The target is the phage gp6-like head-tail connector protein from Eubacteriales.

Target sequence: MTKAEKIRKIQGILELKDSRGDLYVDLLKTMGDLKTNYGDYMITEPIDCDEELERISGADYELCTALLTMLLREDHFSNGSFERRFADGQVLPVLVRMKDVLSAGV

Starting minibinder sequence: GLSEPQKGERVEAFEAEADKLAAEGDQKKYEELLEDFKAFKADLVANPDPENPAWVALHKNATNLGFKMVEGVIAKREANQ

Computed backbone of the complex, before any changes:
């Protein structure tokens, strides 16, 4: 999938403003960017999602997809966590950063 | 209510049962155990005590187990697609 195609798909999800985690799983799978090895990107042990999310402003594309995967995995063992993080403004900034990095050609 | 050490023992019991069910290949019981763990985790975070080292250690161990169990469930589901 080209960068332009990924940007278009990310923008579509941003415009939906939907908190359902399955939309983000499907986005990552469709783009081939679901990071099953997301744990390799984390600097906290055990993983502290709030601390990891502070890294967004300097993140490259690979770290962003790992961060989004981390949140989607958290939701499977912590009921409602993805929706809470979305409501707290912690999800969409990851997608904005992903789009910005792709647009800059990095 | 359980004490913090009793909650710690419960996290260890969850991990032991998860390892056993994974070795047996009992996907249904493994997913049921994950649902029970989610309820335990929800109660743990509903009563946070971040200034208590025992609660912090418990939350750390529970979070680590949560990620471990989910990776086991998701990997099996994706292999069966």

All structures and binding outcomes described here come from computational prediction, and none has been measured.

In the first round, swapping G to V at position 66 is predicted to give a weaker binder. G66 lies in the binder's third helix and only grazes target F77, and with valine there the complex has no reliable predicted arrangement. Glycine has no side chain, so one reading is that the helix passes too close to the target to accommodate a branched group. The starting design remains the current lead.

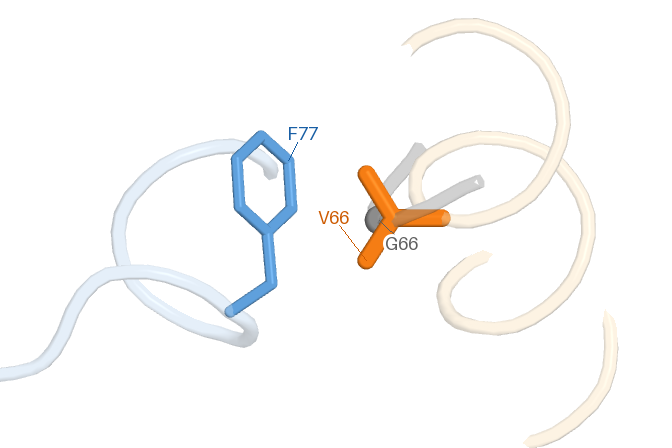
G to V at binder position 66 beside target F77, with the old side chain in gray, the new one in orange and the target in blue. Each close-up shows one of several predicted models, with close polar atoms joined by dashes; the text counts only contacts that most of the models share.

For the second round, F to Q at position 37 together with K to R at position 38, predicted binding is down. Both residues belong to the binder's second helix, where F37 rests against target F77, and K38 against target H76 and F77. The variant cannot be placed with confidence. Trading an aromatic ring for a polar amide is more drastic than exchanging one positive side chain for another, but the two effects cannot be separated here.

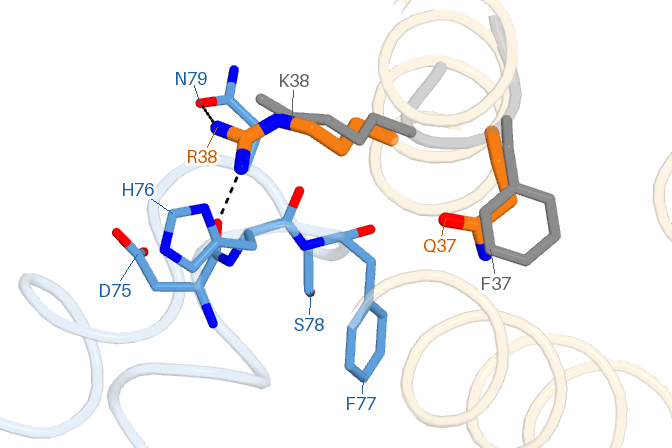
F to Q at binder position 37 and K to R at position 38, with target residues D75 to N79.

Consider next G to Y at position 66, which is expected to worsen binding greatly. The glancing contact between glycine and target F77 gives way to a complex with no dependable geometry. Tyrosine could in principle stack on that ring, yet both it and valine fare poorly, which suggests a shortage of room at this position.

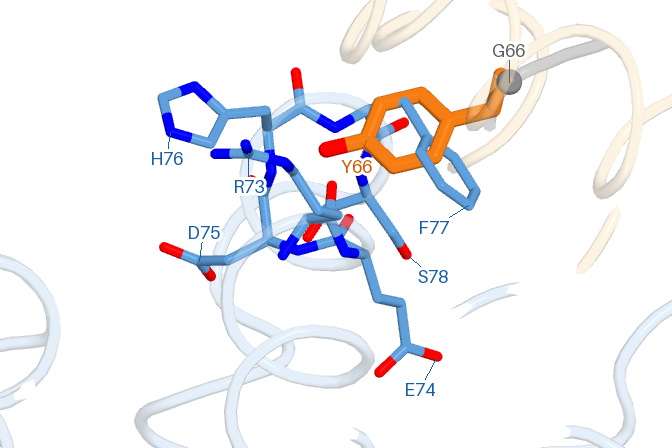
G to Y at binder position 66, laid onto the earlier design's pose, with target residues R73 to S78.

Substituting K to Q at position 38 and F to M at position 67 weakens modelled binding in round four. In the current lead, K38 lies against target H76 and F77, while F67 reaches from the third helix into a pocket lined by target Y38, I47, C49, M70, R73, E74 and F77. No trustworthy binding mode emerges for the variant. Flexible methionine may fill the pocket less well than a rigid ring, although the lost lysine could also contribute.

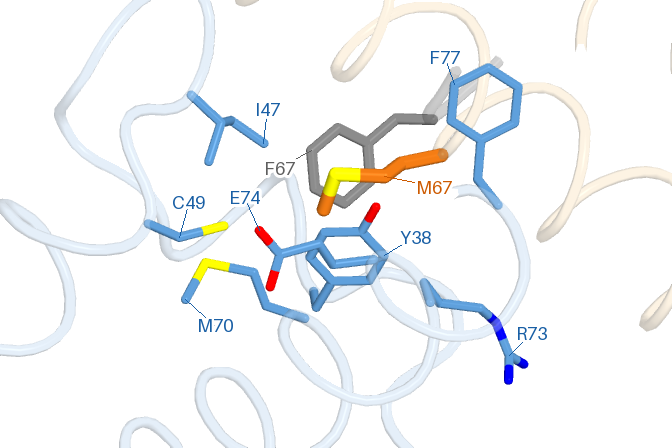
F to M at binder position 67, among target Y38, I47, C49, M70, R73, E74 and F77.

The prediction for round five, F to I at position 67 alone, is that binding falls steeply. The extensive packing of binder F67 is replaced by no settled interface. Isoleucine is also hydrophobic, but it is shorter and branches near the backbone, so the pocket appears to need the reach and flat shape of a ring as well as a nonpolar surface.

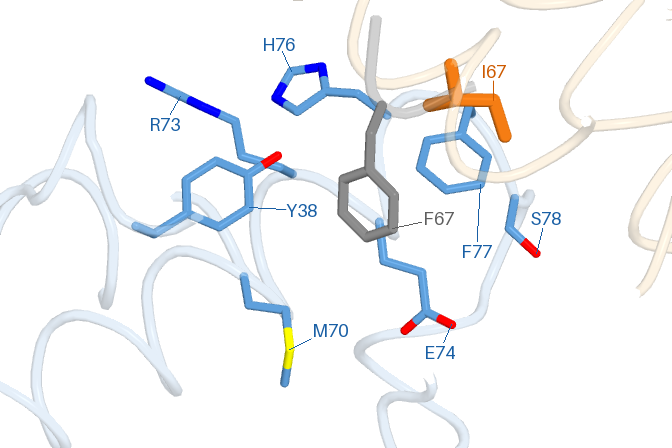
F to I at binder position 67, superimposed on the earlier pose, with target residues including Y38, M70, E74 and F77.

Round six concerns L to M at position 34, which tends to leave computed binding alone. L34, in the binder's second helix, touches target F77, whereas the methionine merely brushes target H76. The salt bridge between binder E71 and target R73 also disappears. Neither lost contact seems essential in this setting, but the substitution brings no clear gain and is not kept.

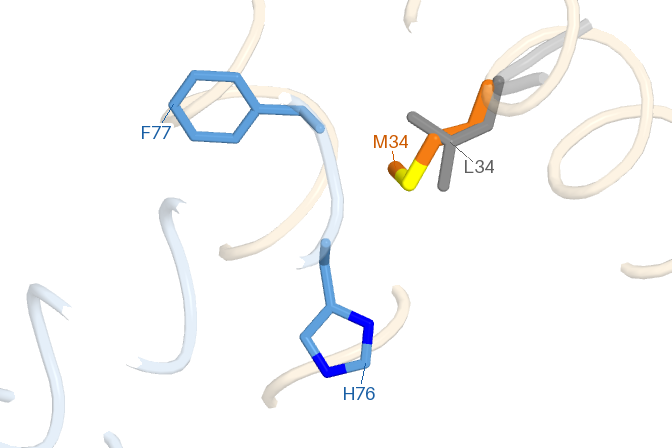
L to M at binder position 34, near target H76 and F77.

Introducing T to I at position 63 and E to M at position 71 is predicted to leave a much weaker binder in round seven. Within the binder's third helix, T63 makes only slight contact with target I47 and F77. Binder E71 packs against target Y38, hydrogen bonds to it and forms a salt bridge with target R73. The variant has no convincing placement. Methionine cannot reproduce those polar interactions, and isoleucine may crowd its neighbours, so either substitution could be responsible.

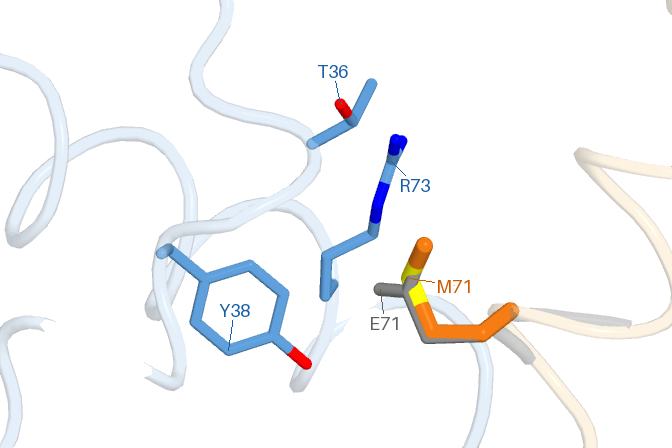
E to M at binder position 71, laid onto the earlier pose, with target T36, Y38 and R73.

For F to Y at position 67, in round eight, predicted binding is essentially flat. Tyrosine preserves most of the phenylalanine's contacts, losing target C49 while gaining a hydrogen bond to the backbone of target M70. This supports the idea that the pocket selects for an aromatic ring, with the new bond perhaps just repaying the cost of burying a hydroxyl group. The current lead keeps F67.

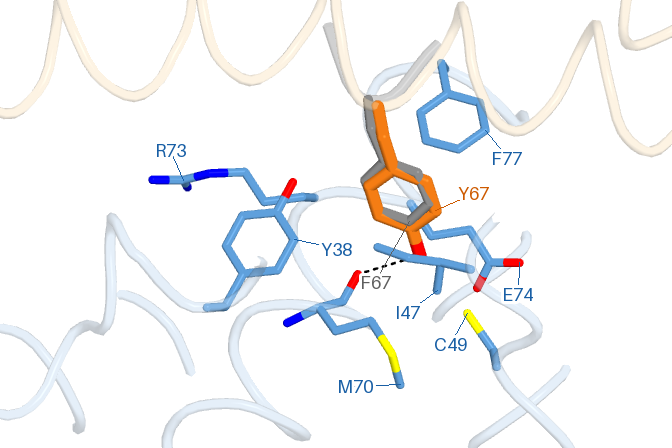
F to Y at binder position 67, surrounded by target Y38, I47, C49, M70, R73, E74 and F77.

Consider, in round nine, V to H at position 70, which worsens modelled binding. V70, on the binder's third helix, nestles against target R73, H76 and F77, and the histidine variant yields no reliable complex. A compact nonpolar side chain plausibly suits this space better than a larger, polar ring that needs hydrogen-bonding partners.

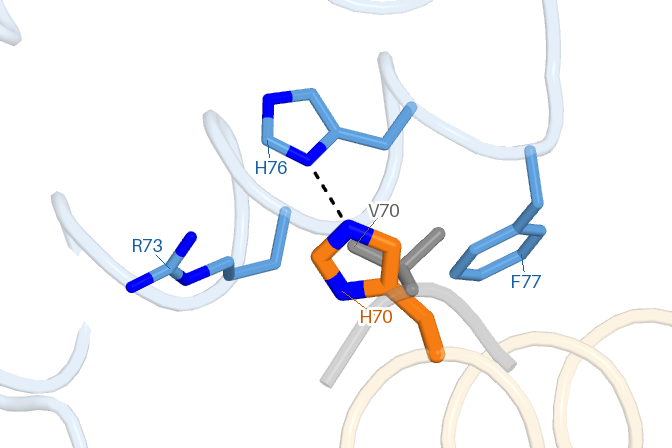
V to H at binder position 70, facing target R73, H76 and F77.

Changing F to W at position 37 in round ten is expected to make the binder weaker. The phenylalanine meets the ring of target F77, but with tryptophan the binder's position becomes uncertain. Aromatic character alone is evidently insufficient, and the bulkier indole may fit poorly between the binder's helices and the target.

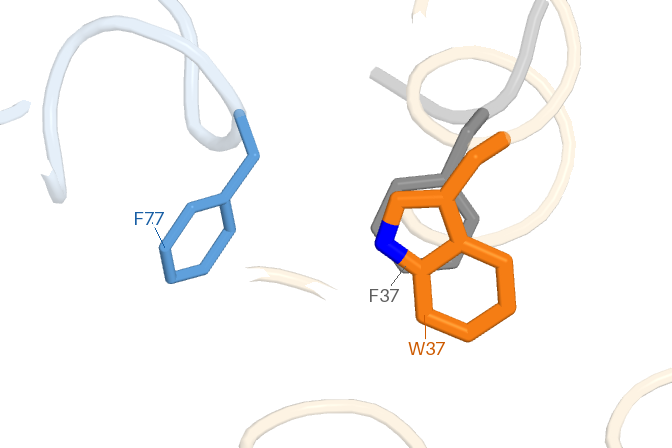
F to W at binder position 37, next to target F77.

The call for round eleven, K to W at position 38 with K to V at position 60, is that predicted binding drops sharply. Binder K38 contacts target H76 and F77, and K60, in the binder's third helix, contacts target P46. Lysine offers a long, flexible hydrocarbon stem while keeping its charge in water, which neither replacement can imitate. Without a credible structure for the variant, however, the loss cannot be traced to either site.

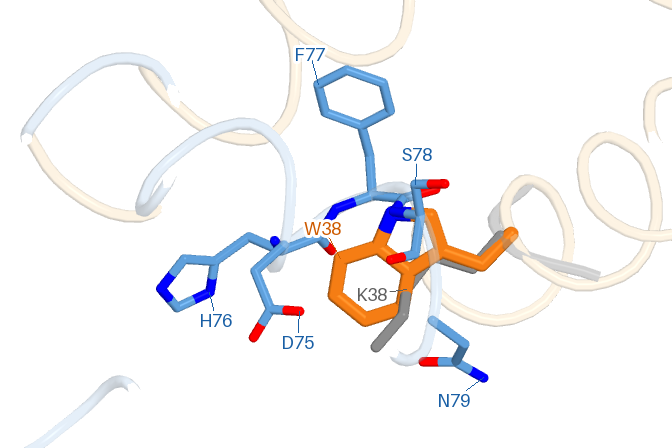
K to W at binder position 38, overlaid on the earlier pose, with target residues D75 to N79.

Round twelve takes up A to E at position 54, which leaves expected binding about where it was. This position in the binder's third helix makes no persistent contact with the target as either residue, so the added charge probably faces solvent. The starting design is still the current lead.

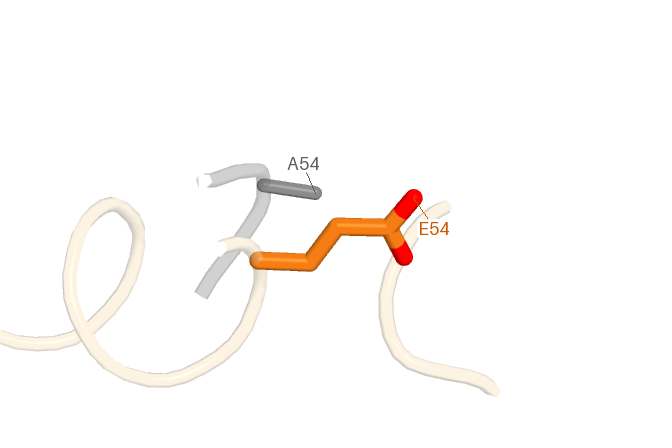
A to E at binder position 54, with no target residue close enough to be drawn.

Swapping I to F at position 74 in round thirteen is predicted to produce a far stronger binder. The isoleucine, in the binder's third helix, touches only target R73, whereas phenylalanine reaches both R73 and H76. Binder F67 meanwhile loses its contact with target R73. An aromatic face can pair well with arginine and histidine side chains, and this broader packing may explain the gain. The variant becomes the current lead.

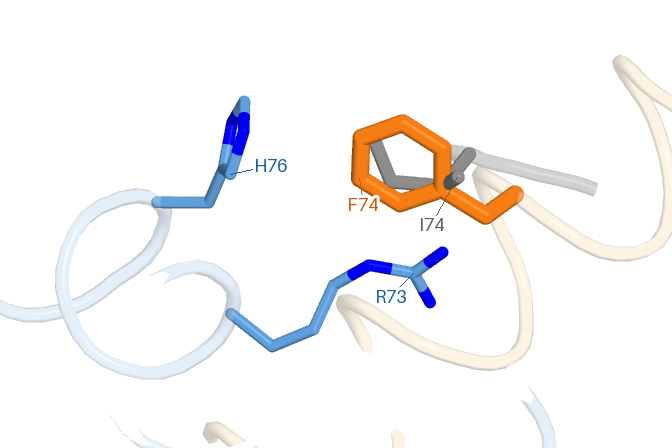
I to F at binder position 74, alongside target R73 and H76.

For round fourteen, F to L at position 67 combined with F to Y at position 74, computed binding is far down. In the current lead, F67 occupies the pocket of target Y38, I47, C49, M70, E74 and F77, and F74 lies against target R73 and H76. The variant finds no well-defined placement. Losing the ring at binder position 67 would fit the earlier isoleucine result, but the new hydroxyl at position 74 may also matter. Neither substitution is retained.

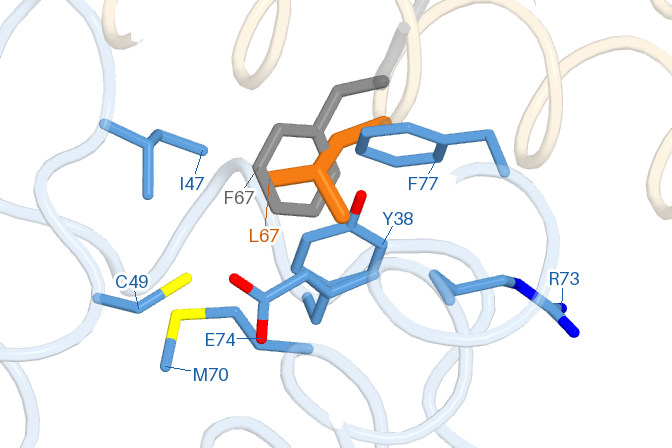
F to L at binder position 67, with target Y38, I47, C49, M70, E74 and F77.

Now consider K to Y at position 41, which greatly improves predicted binding in round fifteen. In the current lead, this second-helix lysine leans on target F77 and hydrogen bonds to target S78. Tyrosine gives up that bond and packs against both residues. Its broad, rigid ring probably covers this patch better than a mobile lysine does. Y41 is carried forward with F74 in the new current lead.

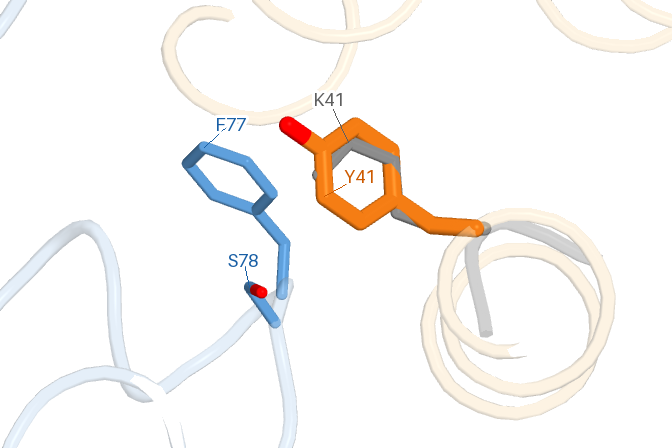
K to Y at binder position 41, beside target F77 and S78.

Substituting N to R at position 64 and K to L at position 76 is expected to strengthen binding in round sixteen. Both sites lie in the binder's third helix. Arginine contacts target P46 as asparagine did, binder position 76 has no lasting target contact before or after, and binder T63 ceases to pack against target F77. These contacts do not explain the gain, and neither substitution can be credited alone. Both pass into the current lead.

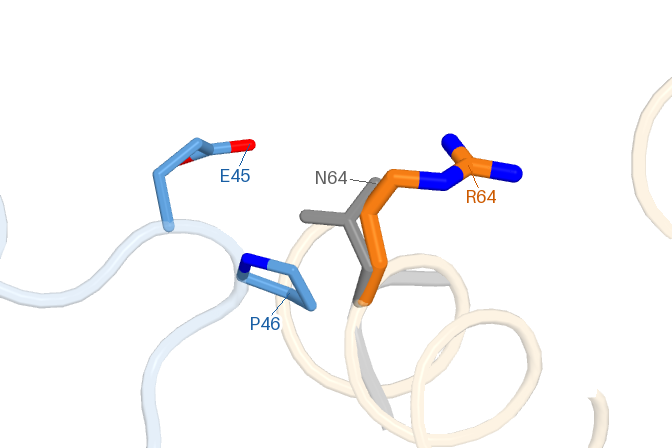
N to R at binder position 64, near target E45 and P46.

The prediction for round seventeen, K to M at position 38 with F to I at position 67, is that binding declines severely. The substitutions replace the lysine lying against target H76 and F77 and the ring filling the target's pocket, and no reliable complex results. Isoleucine at binder position 67 was already very damaging alone, so it may suffice as an explanation, while the methionine's effect remains unknown. The current lead is unchanged.

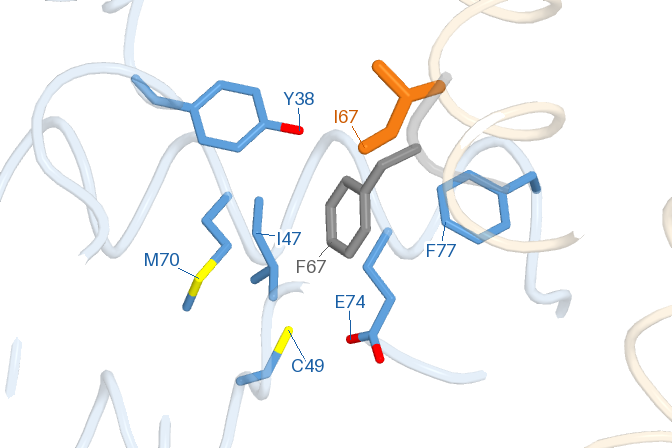
F to I at binder position 67, amid target Y38, I47, C49, M70, E74 and F77.

The best design of the series is therefore that of round sixteen, carrying K to Y at position 41, N to R at position 64, I to F at position 74 and K to L at position 76. It is predicted to bind far better than the starting design, and its interface is modelled with confidence.

Final sequence: GLSEPQKGERVEAFEAEADKLAAEGDQKKYEELLEDFKAFYADLVANPDPENPAWVALHKNATRLGFKMVEGVFALREANQ

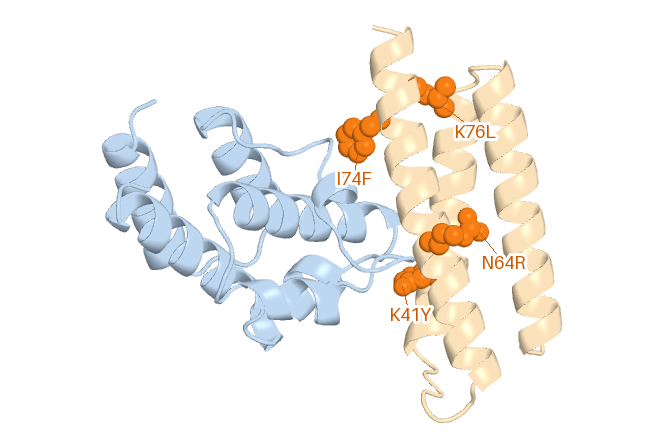
The whole final complex, with the target in pale blue, the binder in pale orange and the side chains that differ from the start as orange spheres.

Taken together, the predictions favor a binder whose second and third helices gather around target F77 and present aromatic rings to it and the nearby surface. Binder position 67 needs phenylalanine or tyrosine for the pocket bounded by target Y38, I47, M70, E74 and F77. The clearest gains come from phenylalanine at position 74, against target R73 and H76, and tyrosine at position 41, against target F77 and S78. Binder F37 and the compact V70 support this core. The favored design also has K38 against target H76 and F77, K60 and R64 against target P46, and E71 paired with target Y38 and R73, although these binder positions, like the outlying L76, were only varied in combination.

The predictions argue against aliphatic replacements for the ring at binder position 67, bulk in place of glycine at 66, tryptophan at 37 and histidine at 70. Larger side chains appear to help where they can spread over adjacent target surface, as at binder positions 41 and 74, and to hurt where the fit is probably already close.